Researcher: The target is a DUF960 family protein from Bacillota, possibly just one domain of it, and the site spans helices, strands and nearby loops.

Its sequence is: MEYKFNGSRYVTRGISLGIPSALVMYLWGIIEERKKNKGVPMDYLQIFKLKSERKNRKRNLIITLSQEQPPYEEVHIISKFSDITEKIYVIDDIDHVTMLLPEEY

The starting binder, an 89-residue minibinder, is: NLTLEEKKELREAKKKVLRIFKKELKFYEKLIKNGDEFYLPVIGGPSSGPPGNPYGRRYTSKEIKEFIKFSKEKIKELQEEIEELEKQQ

In silico complex, binder last:
Amino acid sequence: MEYKFNGSRYVTRGISLGIPSALVMYLWGIIEERKKNKGVPMDYLQIFKLKSERKNRKRNLIITLSQEQPPYEEVHIISKFSDITEKIYVIDDIDHVTMLLPEEY
Amino acid sequence: NLTLEEKKELREAKKKVLRIFKKELKFYEKLIKNGDEFYLPVIGGPSSGPPGNPYGRRYTSKEIKEFIKFSKEKIKELQEEIEELEKQQ
């Protein structure tokens, strides 16, 4: 309830260089949808874990969005997306919302 | 070999992804049509220049158009996948 994630969208250079633009923009979409769940307040730090899997000869990208307090997790599965394994942070910083790599935090 | 409940959960998860692609598609299509560059994401960390990241750049129209194309492809794929899961009921 305190963290609204309403600021302007910012990405770090690590994100812009290392994560495909289409994926970055989709992750922003997940944040917008997450903001609508009033039953579980958002933590200031949202954590994406991205993992590619092959199952039944199909490649899927598994995107897990989680937060620590209160504990919350949701999963998105997208076929035929980037082949990537990465951990990404999104932080509410009032005037802006920043997407960054954990090593940039 | 998913249970009926697991298939229902997968179908609902895919519907959520579909909704997200549709909303972001409409958002970016409107921005491109209107030339409203204010709302495009900014690239460039806080250390890229003066305080508040004034020297960052926004994603270009080309980058956004690639997302739009990708989104349309994924929407079609998701609709087909959801229909297939509904047939398996």
């Amino acid at each position: 309830m305190e963290y609204k994630f309403n600021g302007s969208r910012y990405v770090t250079r690590g994100i812009s260089l290392g994560i495909p633009s289409a994926l970055v923009m989709y992750l922003w979409g997940i944040i917008e949808e997450r903001k609508k769940n009033k039953g579980v307040p958002m933590d200031y730090l949202q954590i994406f874990k991205l993992k590619s899997e092959r199952k039944n000869r199909k490649r899927n990208l598994i995107i897990t969005l989680s937060q620590e307090q209160p504990p919350y997790e949701e999963v998105h599965i997208i076929s035929k997306f980037s082949d990537i394994t990465e951990k990404i942070y999104v932080i509410d910083d009032i005037d802006h919302v920043t997407m960054l790599l954990p090593e940039e935090y | 070999n998913l249970t009926l409940e697991e298939k229902k959960e997968l179908r609902e998860a895919k519907k959520k992804v579909l909704r997200i692609f549709k909303k972001e598609l409409k958002f970016y299509e409107k921005l491109i049509k209107n030339g409203d560059e204010f709302y495009l994401p900014v690239i460039g960390g806080p250390s890229s220049g003066p305080p508040g990241n004034p020297y960052g750049r926004r994603y270009t129209s080309k980058e956004i158009k690639e997302f739009i194309k990708f989104s349309k492809e994924k929407i079609k794929e998701l609709q087909e996948e959801i229909e297939e899961l509904e047939k398996q009921q």

Modeller: The structures, and whether each change helps or hurts binding, come from computation and have no experimental confirmation. The binder starts with its first helix against target Y26, G29 and E33, a strand paired with target R9 to V11, and its second helix near target A22 and F81. Each variant is compared with the template, the best design so far.

Researcher: What does the binder substitution F70->Q do?

Modeller: Predicted affinity falls sharply. In the second helix, F70 rests against target A22 and F81. Losing that nonpolar contact may matter here, but the variant cannot be placed reliably.

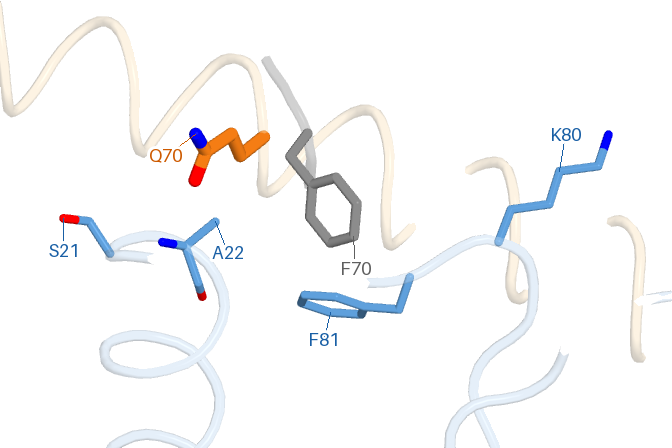
F70->Q is overlaid on the template's pose near target A22 and F81, with the old side chain gray, the new orange and target residues blue. These views use one predicted model apiece and draw its polar contacts as dashes; some don't hold up in repeat predictions, and the text doesn't count them.

Researcher: And P51->Y + Y55->D + F70->E?

Modeller: Predicted affinity is far lower. Of these, only F70 has steady target contacts in the template, but without a dependable pose the cause stays open.

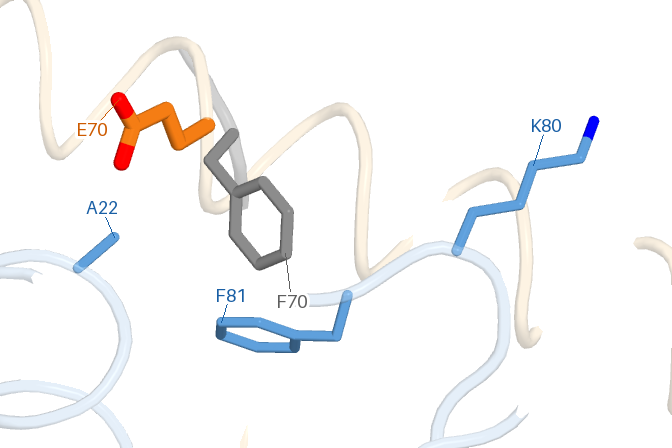
F70->E is overlaid on the template's pose beside target A22, K80 and F81.

Researcher: What about R19->A + P41->A + G44->L?

Modeller: Predicted affinity falls steeply, and the pose is uncertain. R19 forms a salt bridge with target E33, which alanine cannot. P41 touches target R9, and G44 bonds backbone to backbone with target V11, so any of the substitutions could contribute.

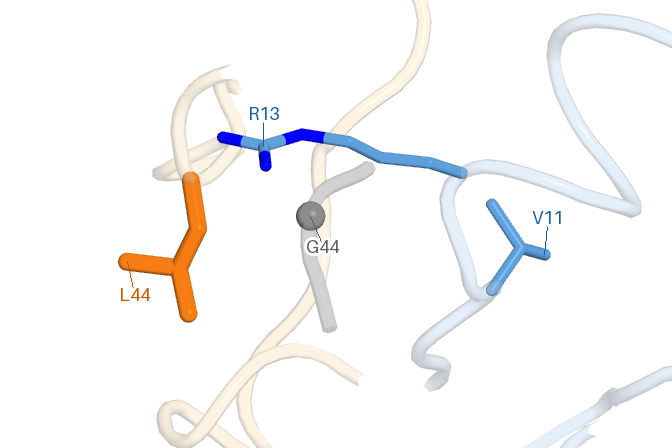
G44->L is overlaid on the template's pose near target V11 and R13.

Researcher: How does F21->G + K23->R fare?

Modeller: Much lower predicted affinity, with no trustworthy pose. Arginine keeps the charge that pairs with target E33. Glycine removes a ring lying against target Y26 and tends to weaken helices, making it the likelier, though unproven, cause.

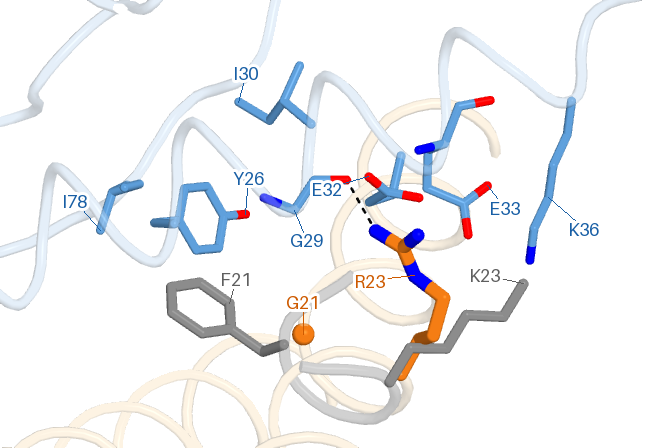
F21->G + K23->R is shown near target Y26, E33 and K36.

Researcher: And E24->L + P41->K?

Modeller: Predicted affinity rises, and this becomes the template. In the first helix, leucine trades glutamate's salt bridge with target R9 for contact with target Y26, still touching target G29. On the strand, K41 only grazes target R9, and the pose shifts. Leucine plausibly suits this nonpolar patch, though the two effects cannot be separated.

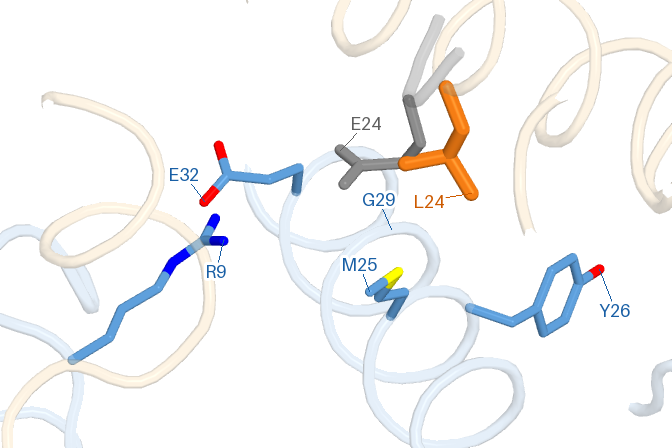
E24->L is shown among target R9, M25, Y26 and G29.

Researcher: What about I20->K + Y28->R?

Modeller: Predicted affinity drops heavily, leaving no reliable pose. I20 nestles among target Y26, G29, I30 and E33, and Y28 lies against target M25. Charges probably suit these largely nonpolar contacts poorly.

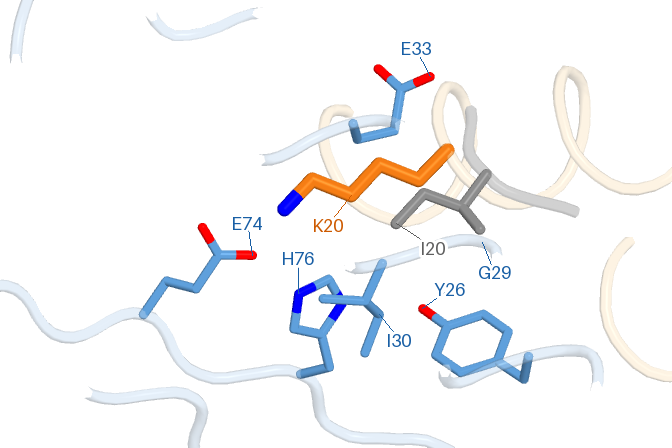
I20->K is overlaid on the template's pose near target Y26, G29, I30 and E33.

Researcher: What comes of A13->Q + G44->D + R57->K?

Modeller: Predicted affinity is higher, so all three are carried forward. Q13 reaches target H76 and I77, where alanine made no steady contact. D44 brushes target R13, and K57 hydrogen-bonds to the target S16 backbone, replacing arginine's bond to target S21. Binder K16 also gains a salt bridge with target E74. The gain may be shared.

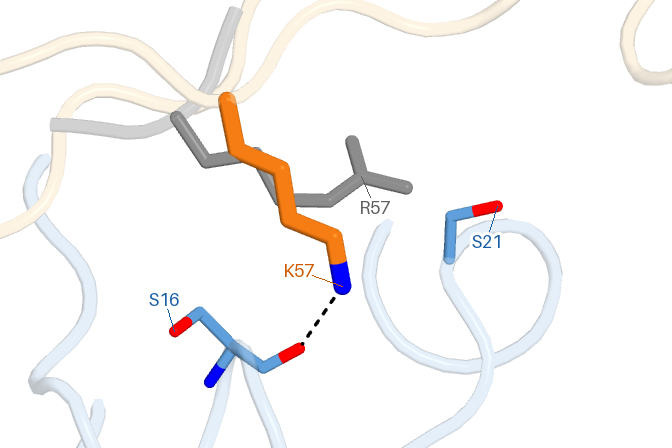
R57->K is shown beside target S16 and S21.

Researcher: And K23->R + L24->Q?

Modeller: Predicted affinity falls. R23 keeps the bridge to target E33 but now touches the positive target K36. Q24 gives up contact with target Y26 and bonds to the target M25 backbone. Repulsion or lost nonpolar contact could be responsible.

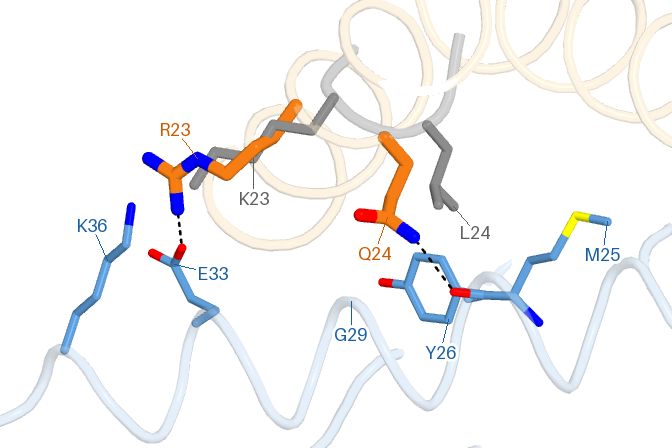
K23->R + L24->Q is shown near target M25, Y26, E33 and K36.

Researcher: What about V17->Y + L24->F?

Modeller: Far lower predicted affinity. Y17 bonds to the target V75 backbone but loses valine's contacts with target Y26 and I78, while F24 extends to target I30 and E33. The pose shifts and binder R19 loses its salt bridge, suggesting that the larger rings displace the helix.

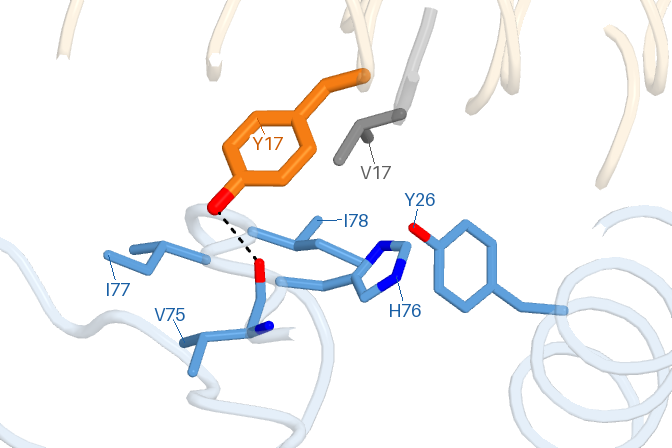
V17->Y is shown near target Y26, V75, H76 and I78.

Researcher: How about F38->L + Y59->D?

Modeller: Predicted affinity is lower. These loop residues lose their contacts with target M25 and S21 respectively, perhaps because both are shorter. The pose moves, breaking the salt bridges of binder K16 and R19.

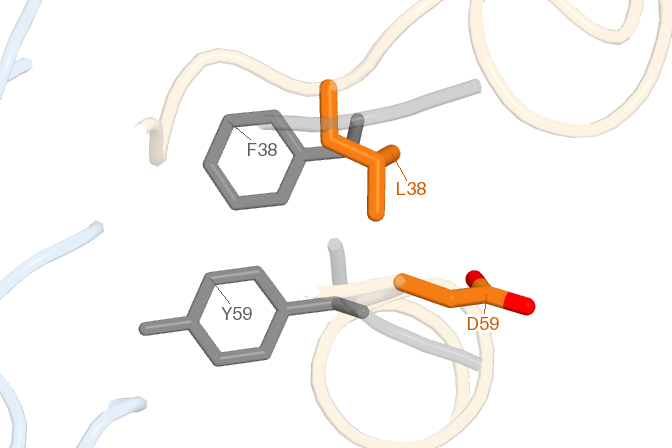
F38->L + Y59->D is shown with the old binder overlaid on the new pose.

Researcher: And F70->E alone?

Modeller: Predicted affinity rises, giving a new template. Glutamate still touches target F81 but leaves target K80, while binder F21 gains contact with target F81 and binder F27 with target M25. A ring at 70 thus seems dispensable in this template, although glutamine fared badly in the starting design.

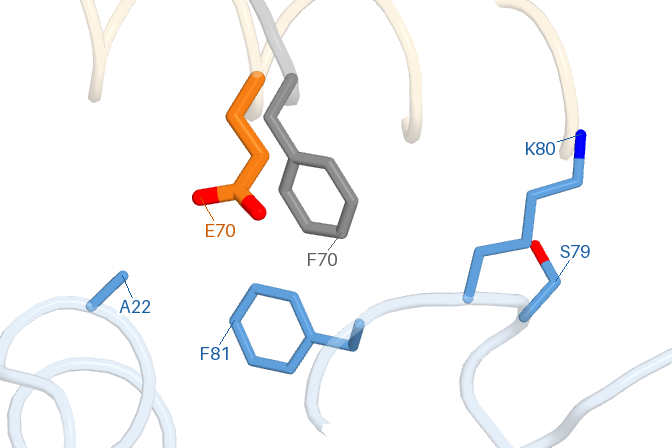
F70->E is shown beside target K80 and F81.

Researcher: What does V17->T + P51->Y do?

Modeller: Predicted affinity falls a long way. T17 hydrogen-bonds to target Y26 but loses target H76. In the loop, Y51 bonds to target D95 but abandons proline's contacts with target Y10 and H96. The new bonds apparently do not repay the lost packing.

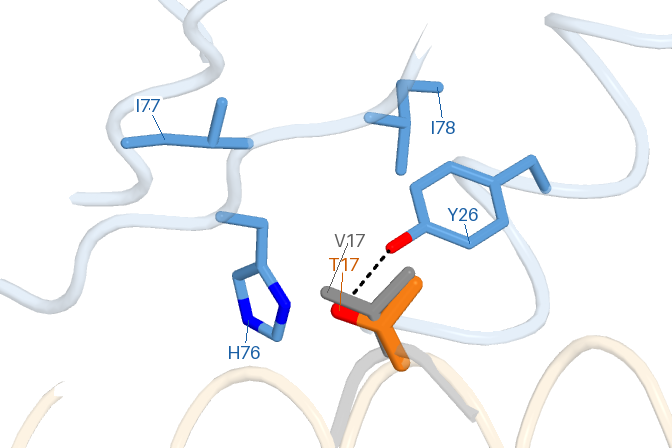
V17->T is shown near target Y26 and H76.

Researcher: And K14->H + P51->Y?

Modeller: Predicted affinity is much lower. Tyrosine again loses target Y10 and H96, this time without a replacement. Neither residue at 14 steadily touches the target, but that does not rule out its involvement.

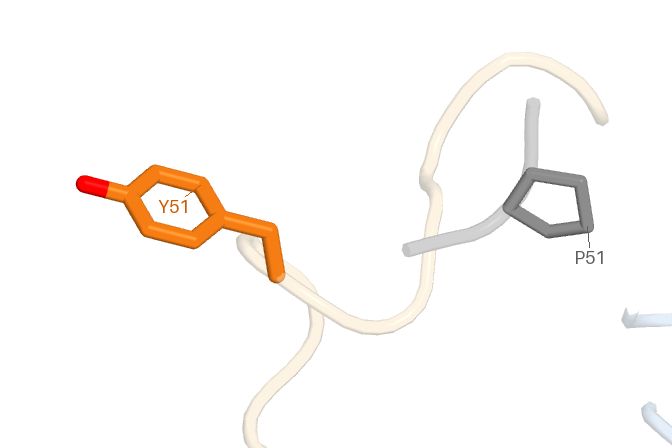
P51->Y is shown with the old binder overlaid on the new pose.

Researcher: What about L24->E + P54->Y?

Modeller: A large fall in predicted affinity. Glutamate restores the bridge to target R9 but leaves target Y26, Y54 loses proline's contact with target Y10, and the pose shifts. This fits a preference for leucine at 24, though the loop substitution may also matter.

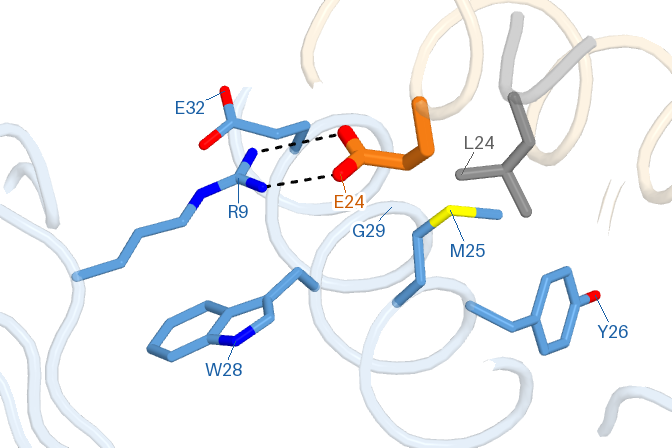
L24->E is shown among target R9, M25, Y26 and W28.

Researcher: And F38->Y?

Modeller: Predicted affinity falls. The ring leaves target M25 and merely skims target R9, and binder F27 also loses target M25. The added hydroxyl may be unwelcome beside that nonpolar methionine.

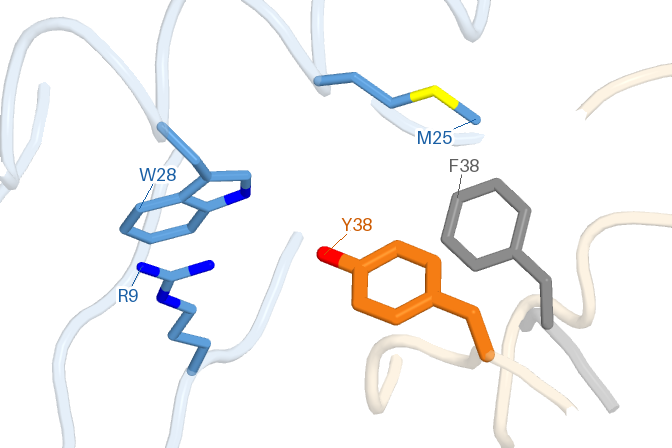
F38->Y is shown near target R9, M25 and W28.

Researcher: How does V17->T + P51->Y + Y55->D fare?

Modeller: Predicted affinity is far lower, and the placement is unreliable. Y55, on the second strand, hydrogen-bonds to target R13 in the template. The other two substitutions already fare badly together, so aspartate's effect is unclear.

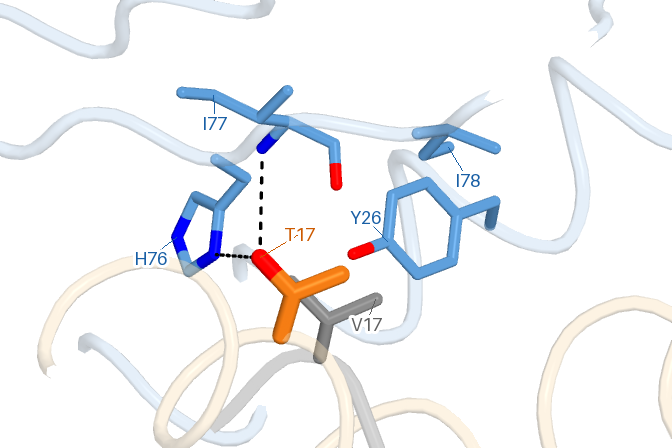
V17->T is shown with target Y26, H76, I77 and I78.

Researcher: What about Y55->H + E70->Y?

Modeller: Predicted affinity falls sharply. Histidine loses the bond to target R13, perhaps through shorter reach. Y70 still touches target F81, but binder L24 and F27 lose target M25. Neither substitution can be singled out.

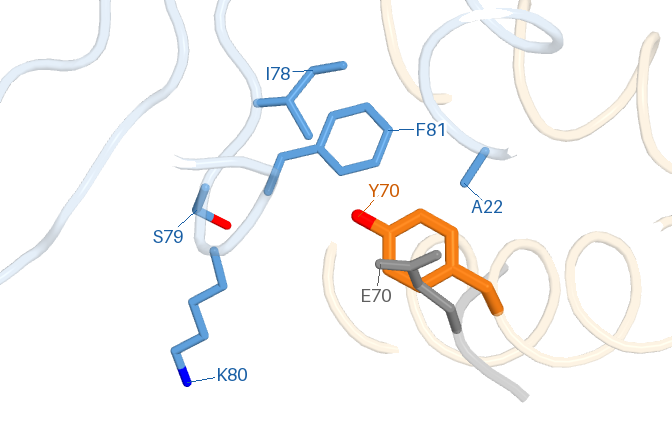
E70->Y is shown beside target A22, K80 and F81.

Researcher: And K14->H by itself?

Modeller: Much lower predicted affinity, with no dependable pose. K14, in the first helix, has no steady target contact, so contacts do not explain this. It also means P51->Y need not account for their earlier joint loss.

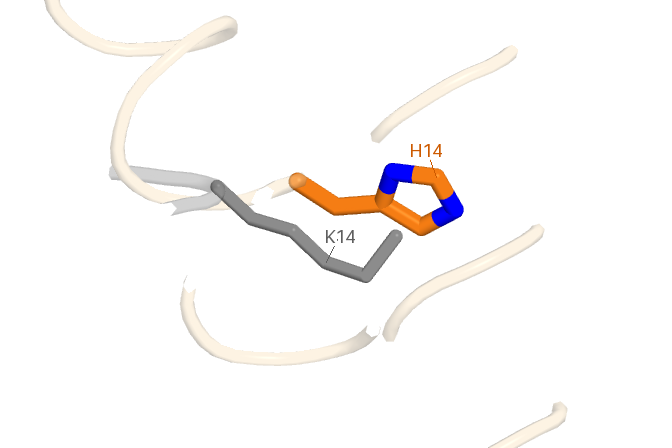
K14->H is shown with no target residue close enough to draw.

Researcher: What about Y59->L + E80->K?

Modeller: Predicted affinity is higher, and both substitutions are kept. Leucine loses tyrosine's hydrogen bond to target S21 and hardly touches it, while position 80 stays clear of the target. Binder F67 gains contact with target S21 and binder Y28 with target M25, so the benefit may be indirect.

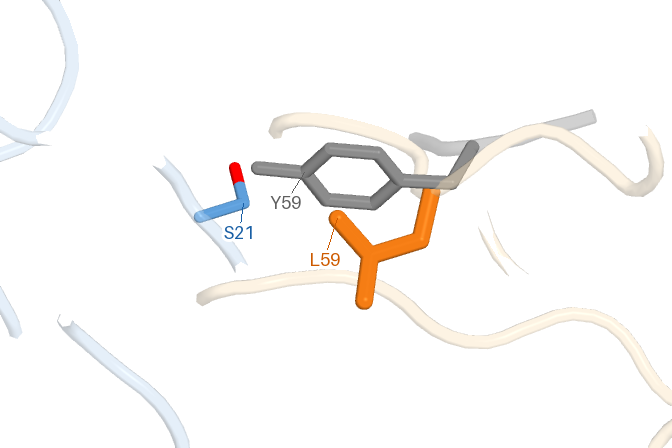
Y59->L is shown beside target S21.

Researcher: Which design is best overall?

Modeller: That one, with far higher predicted affinity than the start and a confidently modelled interface. It carries A13->Q + E24->L + P41->K + G44->D + R57->K + Y59->L + F70->E + E80->K.

Its sequence is: NLTLEEKKELREQKKKVLRIFKKLLKFYEKLIKNGDEFYLKVIDGPSSGPPGNPYGKRLTSKEIKEFIKESKEKIKELQKEIEELEKQQ

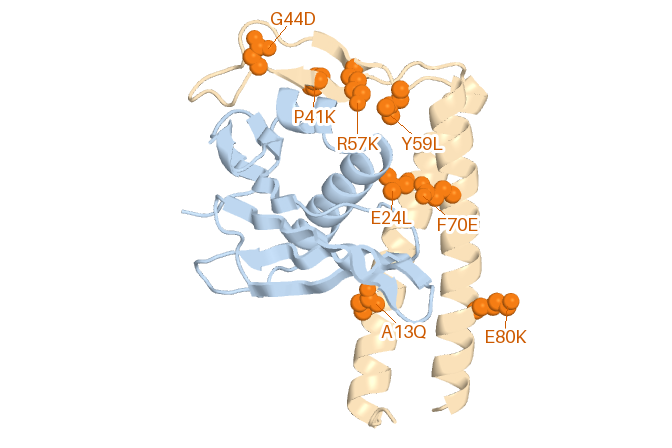
The final complex shows the target in pale blue, the binder in pale orange and the substituted side chains as orange spheres.

Researcher: What does this target want from a binder?

Modeller: The predictions favor nonpolar cover over target M25 and Y26, from binder V17, I20, F21, L24, F27, Y28 and F38. Around it, positive binder residues meet target acids: K16 with target E74, and R19 and K23 with target E33. Binder K41 and I43 pair through their backbones with the target strand at V11 and R13. Binder P51 and P54 lie against target Y10, and binder Y55 against target R13. Glutamate at binder 70 is favored over phenylalanine in the later template.

The predictions argue against histidine at binder 14 and tyrosine at 38. Less certainly, since these substitutions come in groups, they disfavor polar or bulkier residues at 17 and 24, charges at 20 and 28, glycine at 21, and tyrosine in place of the prolines at 51 and 54.